# Fitting a minibinder to a DUF3846 domain-containing protein

The site on this DUF3846 domain-containing protein from Micrococcaceae posed a mixed chemical problem. Greasy side chains, including a tryptophan, lay beside a lysine and a loop rich in hydroxyl and backbone groups. A binder had to cover nonpolar surface while replacing the hydrogen bonds that polar groups lose when water leaves. All structures and binding outcomes here were computed, not measured.

Target sequence: MGRTAVISAILIPADEETPISLIDIDGLRDMQRAVGGLIEVMDIDRPDATLVINEEGKLISLPMNRRATLACWTHLSRWRGMDALLGDVIIVGRPNDDGDTTSVPDELVNLFFHTETYRIEVTTISDPDTWSGNQRRFTDVWEAYNAGQVLAHKWALVDDVRVVPA

Starting binder: SNPLLLISNEEFFQYVDVIEKRLPELAKIIEEGKTDEEWQERIRAVFEKQGVDLSGYSPEKMQGVVELVKQAVAHQ

The two are predicted to dock like this:
Amino acid sequence: MGRTAVISAILIPADEETPISLIDIDGLRDMQRAVGGLIEVMDIDRPDATLVINEEGKLISLPMNRRATLACWTHLSRWRGMDALLGDVIIVGRPNDDGDTTSVPDELVNLFFHTETYRIEVTTISDPDTWSGNQRRFTDVWEAYNAGQVLAHKWALVDDVRVVPA
Amino acid sequence: SNPLLLISNEEFFQYVDVIEKRLPELAKIIEEGKTDEEWQERIRAVFEKQGVDLSGYSPEKMQGVVELVKQAVAHQ
Repeated sequence: MGRTAVISAILIPADEETPISLIDIDGLRDMQRAVGGLIEVMDIDRPDATLVINEEGKLISLPMNRRATLACWTHLSRWRGMDALLGDVIIVGRPNDDGDTTSVPDELVNLFFHTETYRIEVTTISDPDTWSGNQRRFTDVWEAYNAGQVLAHKWALVDDVRVVPA
Repeated sequence: SNPLLLISNEEFFQYVDVIEKRLPELAKIIEEGKTDEEWQERIRAVFEKQGVDLSGYSPEKMQGVVELVKQAVAHQ
């Protein structure tokens, strides 16, 4: 029953001129249609969620998805600076106890669709459990993600980065 | 013995703000200096002009600030 339920997902197209959107996903074929082929998944953290991508994106030379890559590198810090994501990407929730895909977490929906202003917080290697930020504010979440990645690249003291509603 | 570990998360952002504002001057200090003590003294003066009091910092903690400045200069 759960695997056939319609779920909500965030679509991040590779074409930056196309806005991100909420879409309904009904089963595996809808996921495959959204990414243009067979799927591969990558779990992310803070919040727990799953990215769904085209498993053959490198083989068929799908375009780089800058927005999804920035989000991936930010929400999965151990992947920071690793392979970029290719093609259209959807975000869904982690599987439930029955193994069924769930809807994208409300936290991500609120961050992408219901937040007007963003700020960046970091942890440092001297205090990896404390998140701190400054007065810098963004109205574009992708600029905020990029600024966080620039901080992490430039400053060896930076351990982790997050983007939160201001 | 990494002196960057002496910098708290709150101090990090305060120092990054100063470094980004005064980067040309700080780059010149790094280029012209010859010793850690010279860098520490001149960088402390720049921060104090920006209203950040580093007068109580040990040489080891000031070396953490010097290392932040060096990172910023290297990324110019």

Each variant was made from the best design so far, the incumbent, and compared with it. Residues numbered up to 76 belong to the binder, and all higher numbers to the target.

## E20D

E20, in the binder's first helix, formed a salt bridge with target K154. With E20D introduced, the predicted interaction persisted essentially unaltered. The shorter aspartate still reached the lysine, suggesting that either acid would serve. The starting design remained the incumbent.

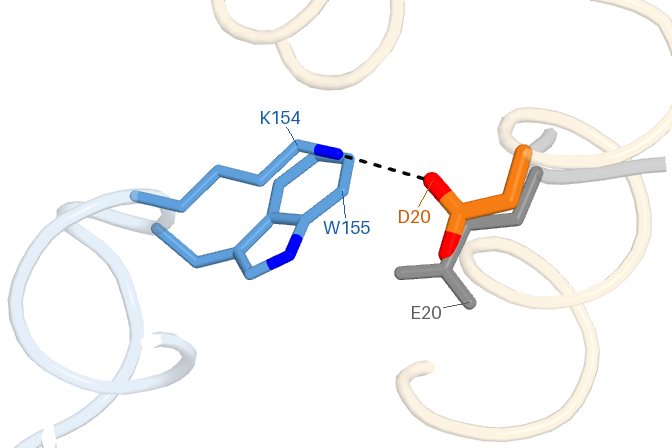
E20D beside target K154 and W155, with the old side chain gray, the new one orange and target residues blue. Each close-up shows one of several predicted models, with close polar atoms joined by dashes; the discussion ignores those that don't recur across predictions.

## Q71W

Q71, in the third helix, rested against target A156 and hydrogen-bonded to its backbone. Carrying Q71W, the binder formed a weaker predicted interaction than the incumbent. No reliable pose emerged, so crowding by the bulky indole was only a possible cause. Q71 stayed.

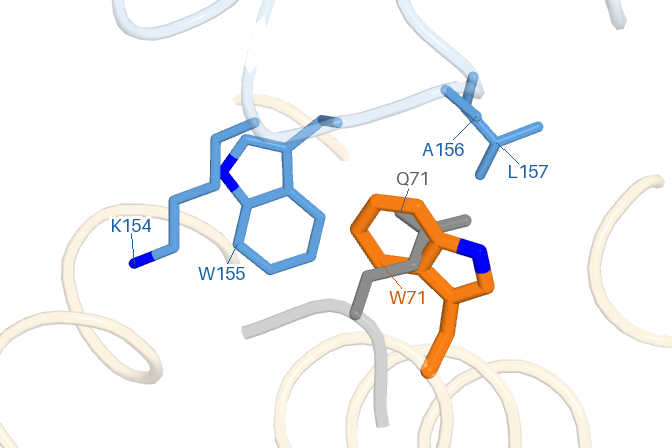
Q71W with target K154, W155, A156 and L157.

## E20Q, L68I, Q71D and A72L

E20 paired with target K154 and Q71 with A156, while L68 and A72 lay against W155. Together, these mutations appeared to compromise predicted binding severely and were discarded. The binder could not be placed with confidence. Removing a salt bridge while reshaping the surface around the tryptophan may have been too much, but no single mutation could be blamed.

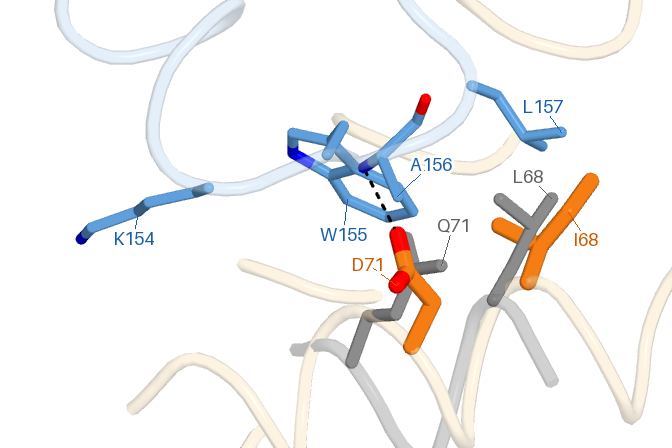
Q71D and L68I with target K154, W155, A156 and L157.

## N9S

N9, at the start of the first helix, hydrogen-bonded to target T124 and the backbone of D127 and T130. The N9S variant looked like a better binder in the prediction and became the incumbent. Serine kept the bond to the T130 backbone, bonded to D127 and S132, and used its own backbone to engage T124 and D127. Its small size probably let the helix nestle into the target's loop, although Q71 lost its packing against A156 and H75 against H153.

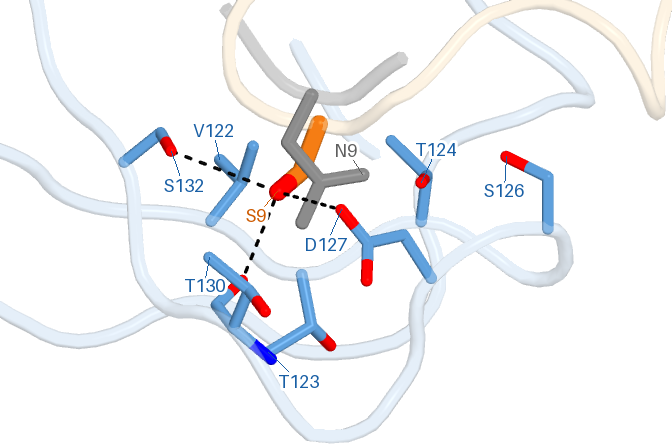
N9S among target T124, D127, T130 and S132.

## S9Y, Q71L and H75N

S9 sat within that polar network, Q71 touched target W155 and the A156 backbone, and H75 leaned on K154. Once these mutations were introduced, the predicted interaction weakened sharply, and the incumbent stood. The pose was too uncertain to read. Tyrosine may have overfilled the serine's niche, and leucine's side chain could not hydrogen-bond, but the effects were inseparable.

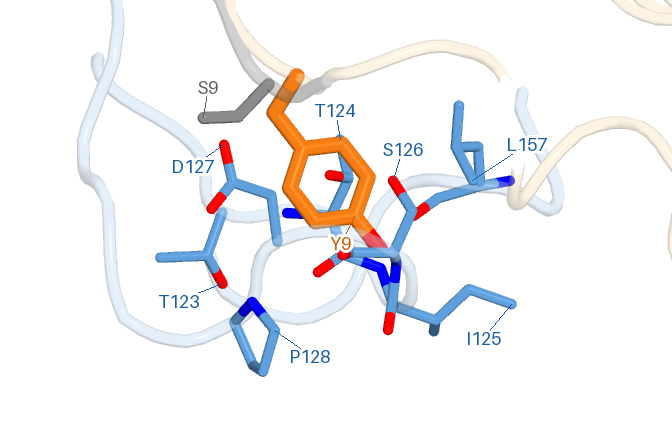
S9Y, with the variant laid onto the earlier design's pose, near target T124, S126 and D127.

## S8T, Y15H and L54V

S8 only grazed target T124, S126 and D127, and neither Y15 nor L54 made lasting contact with the target. Carrying all three mutations, the binder formed a much stronger predicted interaction and became the incumbent. The new residues were just as peripheral, but S9 traded its side-chain bonds to D127 and S132 for bonds to T124 and the backbone of T124 and D127. The contacts did not clearly explain so large a gain, and a subtle change in the binder's own shape may have contributed.

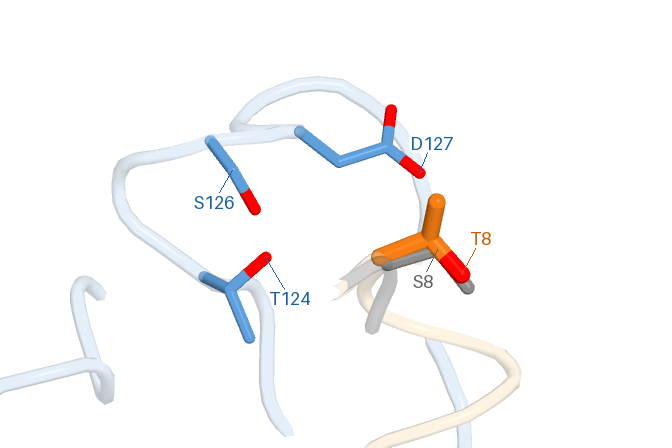
S8T beside target T124, S126 and D127.

## L4M, T8D and L68I

L4 brushed target S126 and L157, T8 lay at the edge of the D127 loop, and L68 packed against W155. This combination appeared to compromise predicted binding greatly and was dropped. M4 and I68 kept their predecessors' contacts, but D8 pressed against the like-charged D127, and S9 reverted to its earlier bonds. Repulsion was a plausible cause, though T8D was never tested alone.

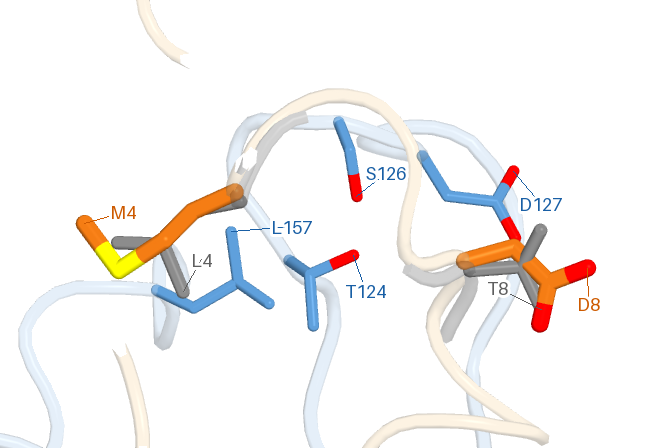
T8D and L4M with target T124, S126, D127 and L157.

## F13E

F13, in the first helix, spread its ring across target V122, S132, G133, N134 and L151. In the prediction, the F13E variant looked like a far worse binder than the incumbent. Glutamate touched only S132 and G133, and S9 again slipped into its earlier pattern. A carboxylate was probably a poor cover for the nonpolar V122 and L151. F13 was retained.

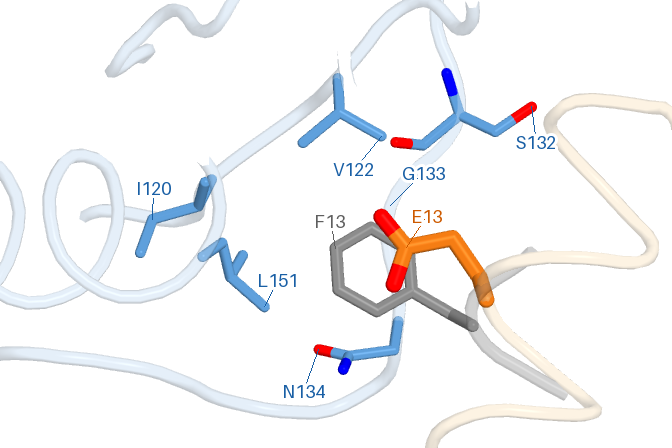
F13E with target V122, S132, G133, N134 and L151.

## L4R

L4, in the binder's opening loop, made only glancing contact with target S126 and L157. With L4R introduced, the predicted interaction weakened, so leucine stayed. Arginine skimmed the same residues and A156 without finding a charged partner, which left the loss unexplained.

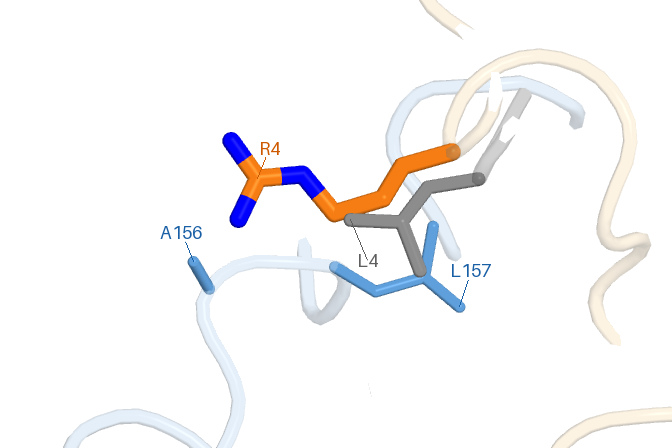
L4R near target A156 and L157.

## S9D

S9 hydrogen-bonded to target T124, S132 and the backbone of D127 and T130. Carrying S9D, the binder formed a far weaker predicted interaction than the incumbent. Aspartate held on to T124 but lost the other bonds and placed its charge near D127. Since the similarly sized asparagine had been accommodated here, repulsion probably added to any penalty for size. Serine was kept.

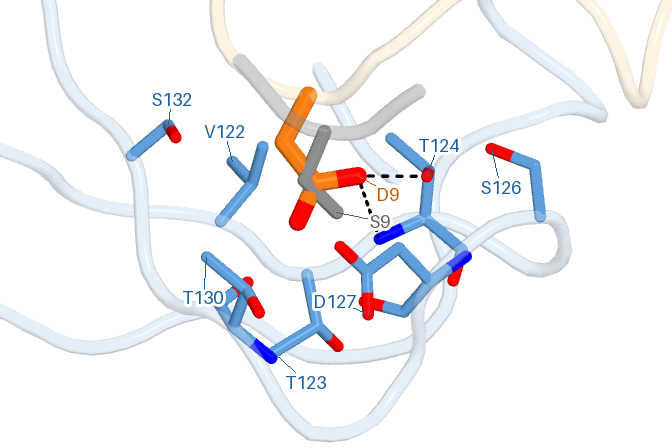
S9D among target T124, D127, T130 and S132.

## E10G

E10, in the first helix, scarcely reached target T130 and S132. E10G appeared to be neutral for predicted binding and was not adopted. Glycine also stayed at the fringe, near D127 and S132, suggesting that this side chain contributed little.

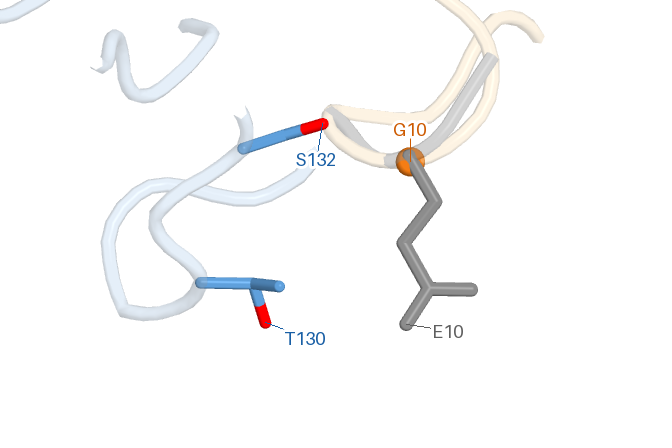
E10G near target T130 and S132.

## E10D, I19V, E20D and Q71E

E10 was peripheral, I19 lay against target W155, E20 paired with K154, and Q71 touched W155 and the A156 backbone. This variant looked like a better binder in the prediction and became the incumbent. D10, V19 and D20 preserved the old roles, E71 added packing against A156, and H75 gained a hydrogen bond to the K154 backbone. A closer fit of the third helix may have helped. E20D alone had been neutral earlier, and none of the others could be singled out.

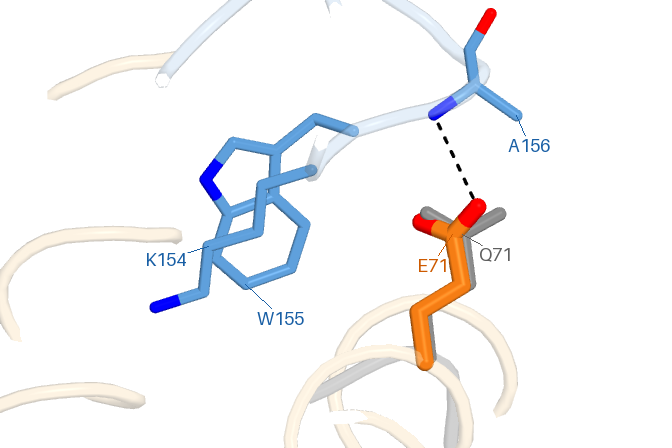
Q71E with target K154, W155 and A156.

## L4V, D10Y, F13Q and D17A

L4, D10 and D17 lightly touched target L157, the D127 loop and N134, respectively, whereas F13 covered the patch around V122 and L151. Once these mutations were introduced, the predicted interaction weakened greatly, and they were rejected. The binder shifted, none of the new residues held steady contact, and S9 lost its bonds to T124. Removing the ring was the likeliest cause given F13E, although the other mutations may have contributed.

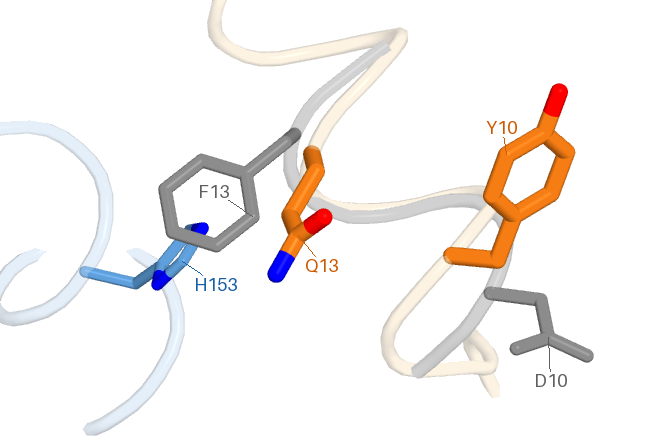
F13Q and D10Y, with the old binder laid onto the new pose and target H153 drawn.

## L4N, L5G, I7V and F12M

L4 grazed target L157, L5 packed against I125 and S126, and I7 touched L157 while its backbone bonded to S126. F12 sat among V122, T124, W155 and V158. Carrying these mutations, the binder formed a far weaker predicted interaction, and the incumbent remained. No dependable pose was found, perhaps because so much nonpolar surface had been removed at once.

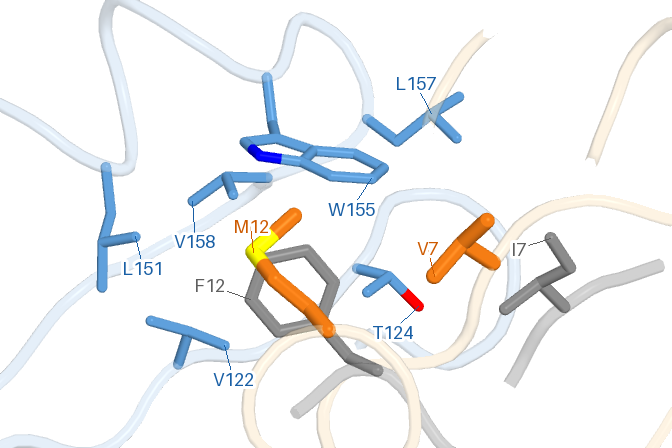
F12M and I7V with target V122, T124, W155, L157 and V158.

## D20L

D20 maintained the salt bridge with target K154. D20L appeared to compromise predicted binding severely and was discarded. Leucine packed against W155 instead, and S9 lost bonds to T124 and the D127 backbone. Extra nonpolar contact apparently could not replace a charge pair that both acids had supplied.

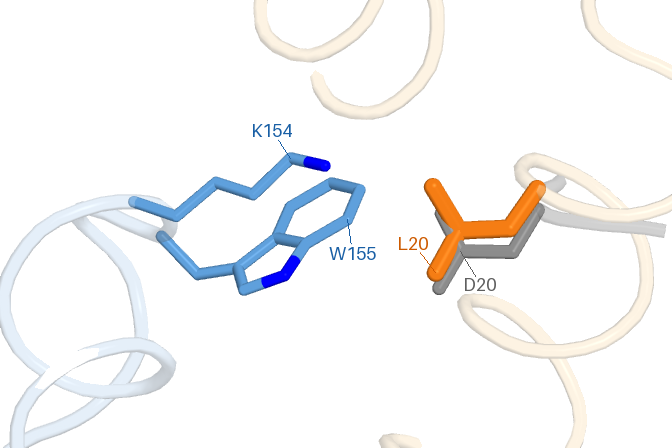
D20L beside target K154 and W155.

## F12I

F12, in the first helix, contacted target V122, T124, W155 and V158. The F12I variant looked like a far worse binder in the prediction, so phenylalanine stayed. Isoleucine reached only T124 and L157. Hydrophobicity alone seemed insufficient, probably because a short, branched side chain could not span the space the ring had filled.

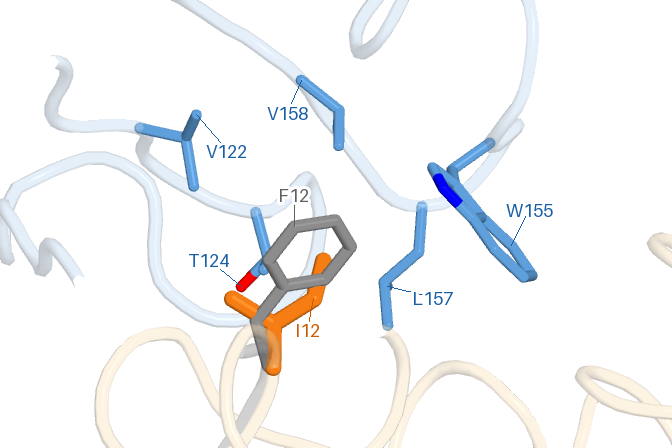
F12I with target V122, T124, W155, L157 and V158.

## The resulting design

The best design carried S8T, N9S, E10D, Y15H, I19V, E20D, L54V and Q71E. It was predicted to bind far better than the start, with a confidently modelled interface.

Final binder: SNPLLLITSDEFFQHVDVVDKRLPELAKIIEEGKTDEEWQERIRAVFEKQGVDVSGYSPEKMQGVVELVKEAVAHQ

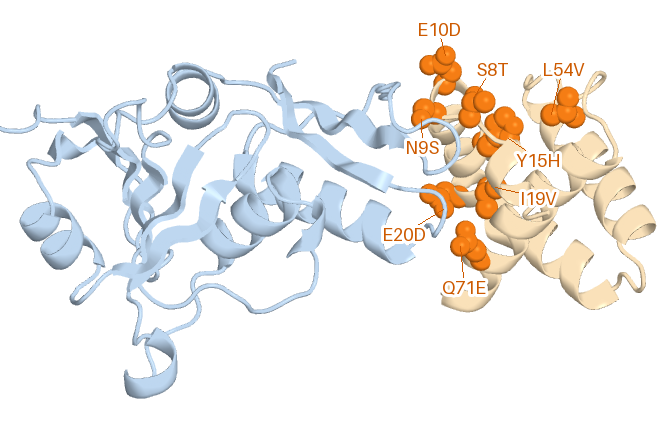
The final complex, with the target pale blue, the binder pale orange and side chains that differ from the start shown as orange spheres.

## What this target wanted

The predictions favored phenylalanine at binder positions 12 and 13, covering target V122, L151, W155 and V158. They favored a small, neutral hydrogen-bonding serine at 9 for the loop beside T124, and an acid of either length at 20 for K154.

Around these anchors, V16, V19, L68 and A72 surrounded target W155, while L5 and I7 lay along I125, S126 and L157, although none was tested alone. Glutamine or glutamate at 71 bonded to the A156 backbone, and H75 engaged K154. Position 10 seemed tolerant, yet the largest predicted gain came from a group of peripheral mutations.

The predictions disfavored replacing either ring, removing the acid at 20, and placing tryptophan at 71 or arginine at 4. They also argued against negative charge beside target D127, clearly at position 9 and probably at 8.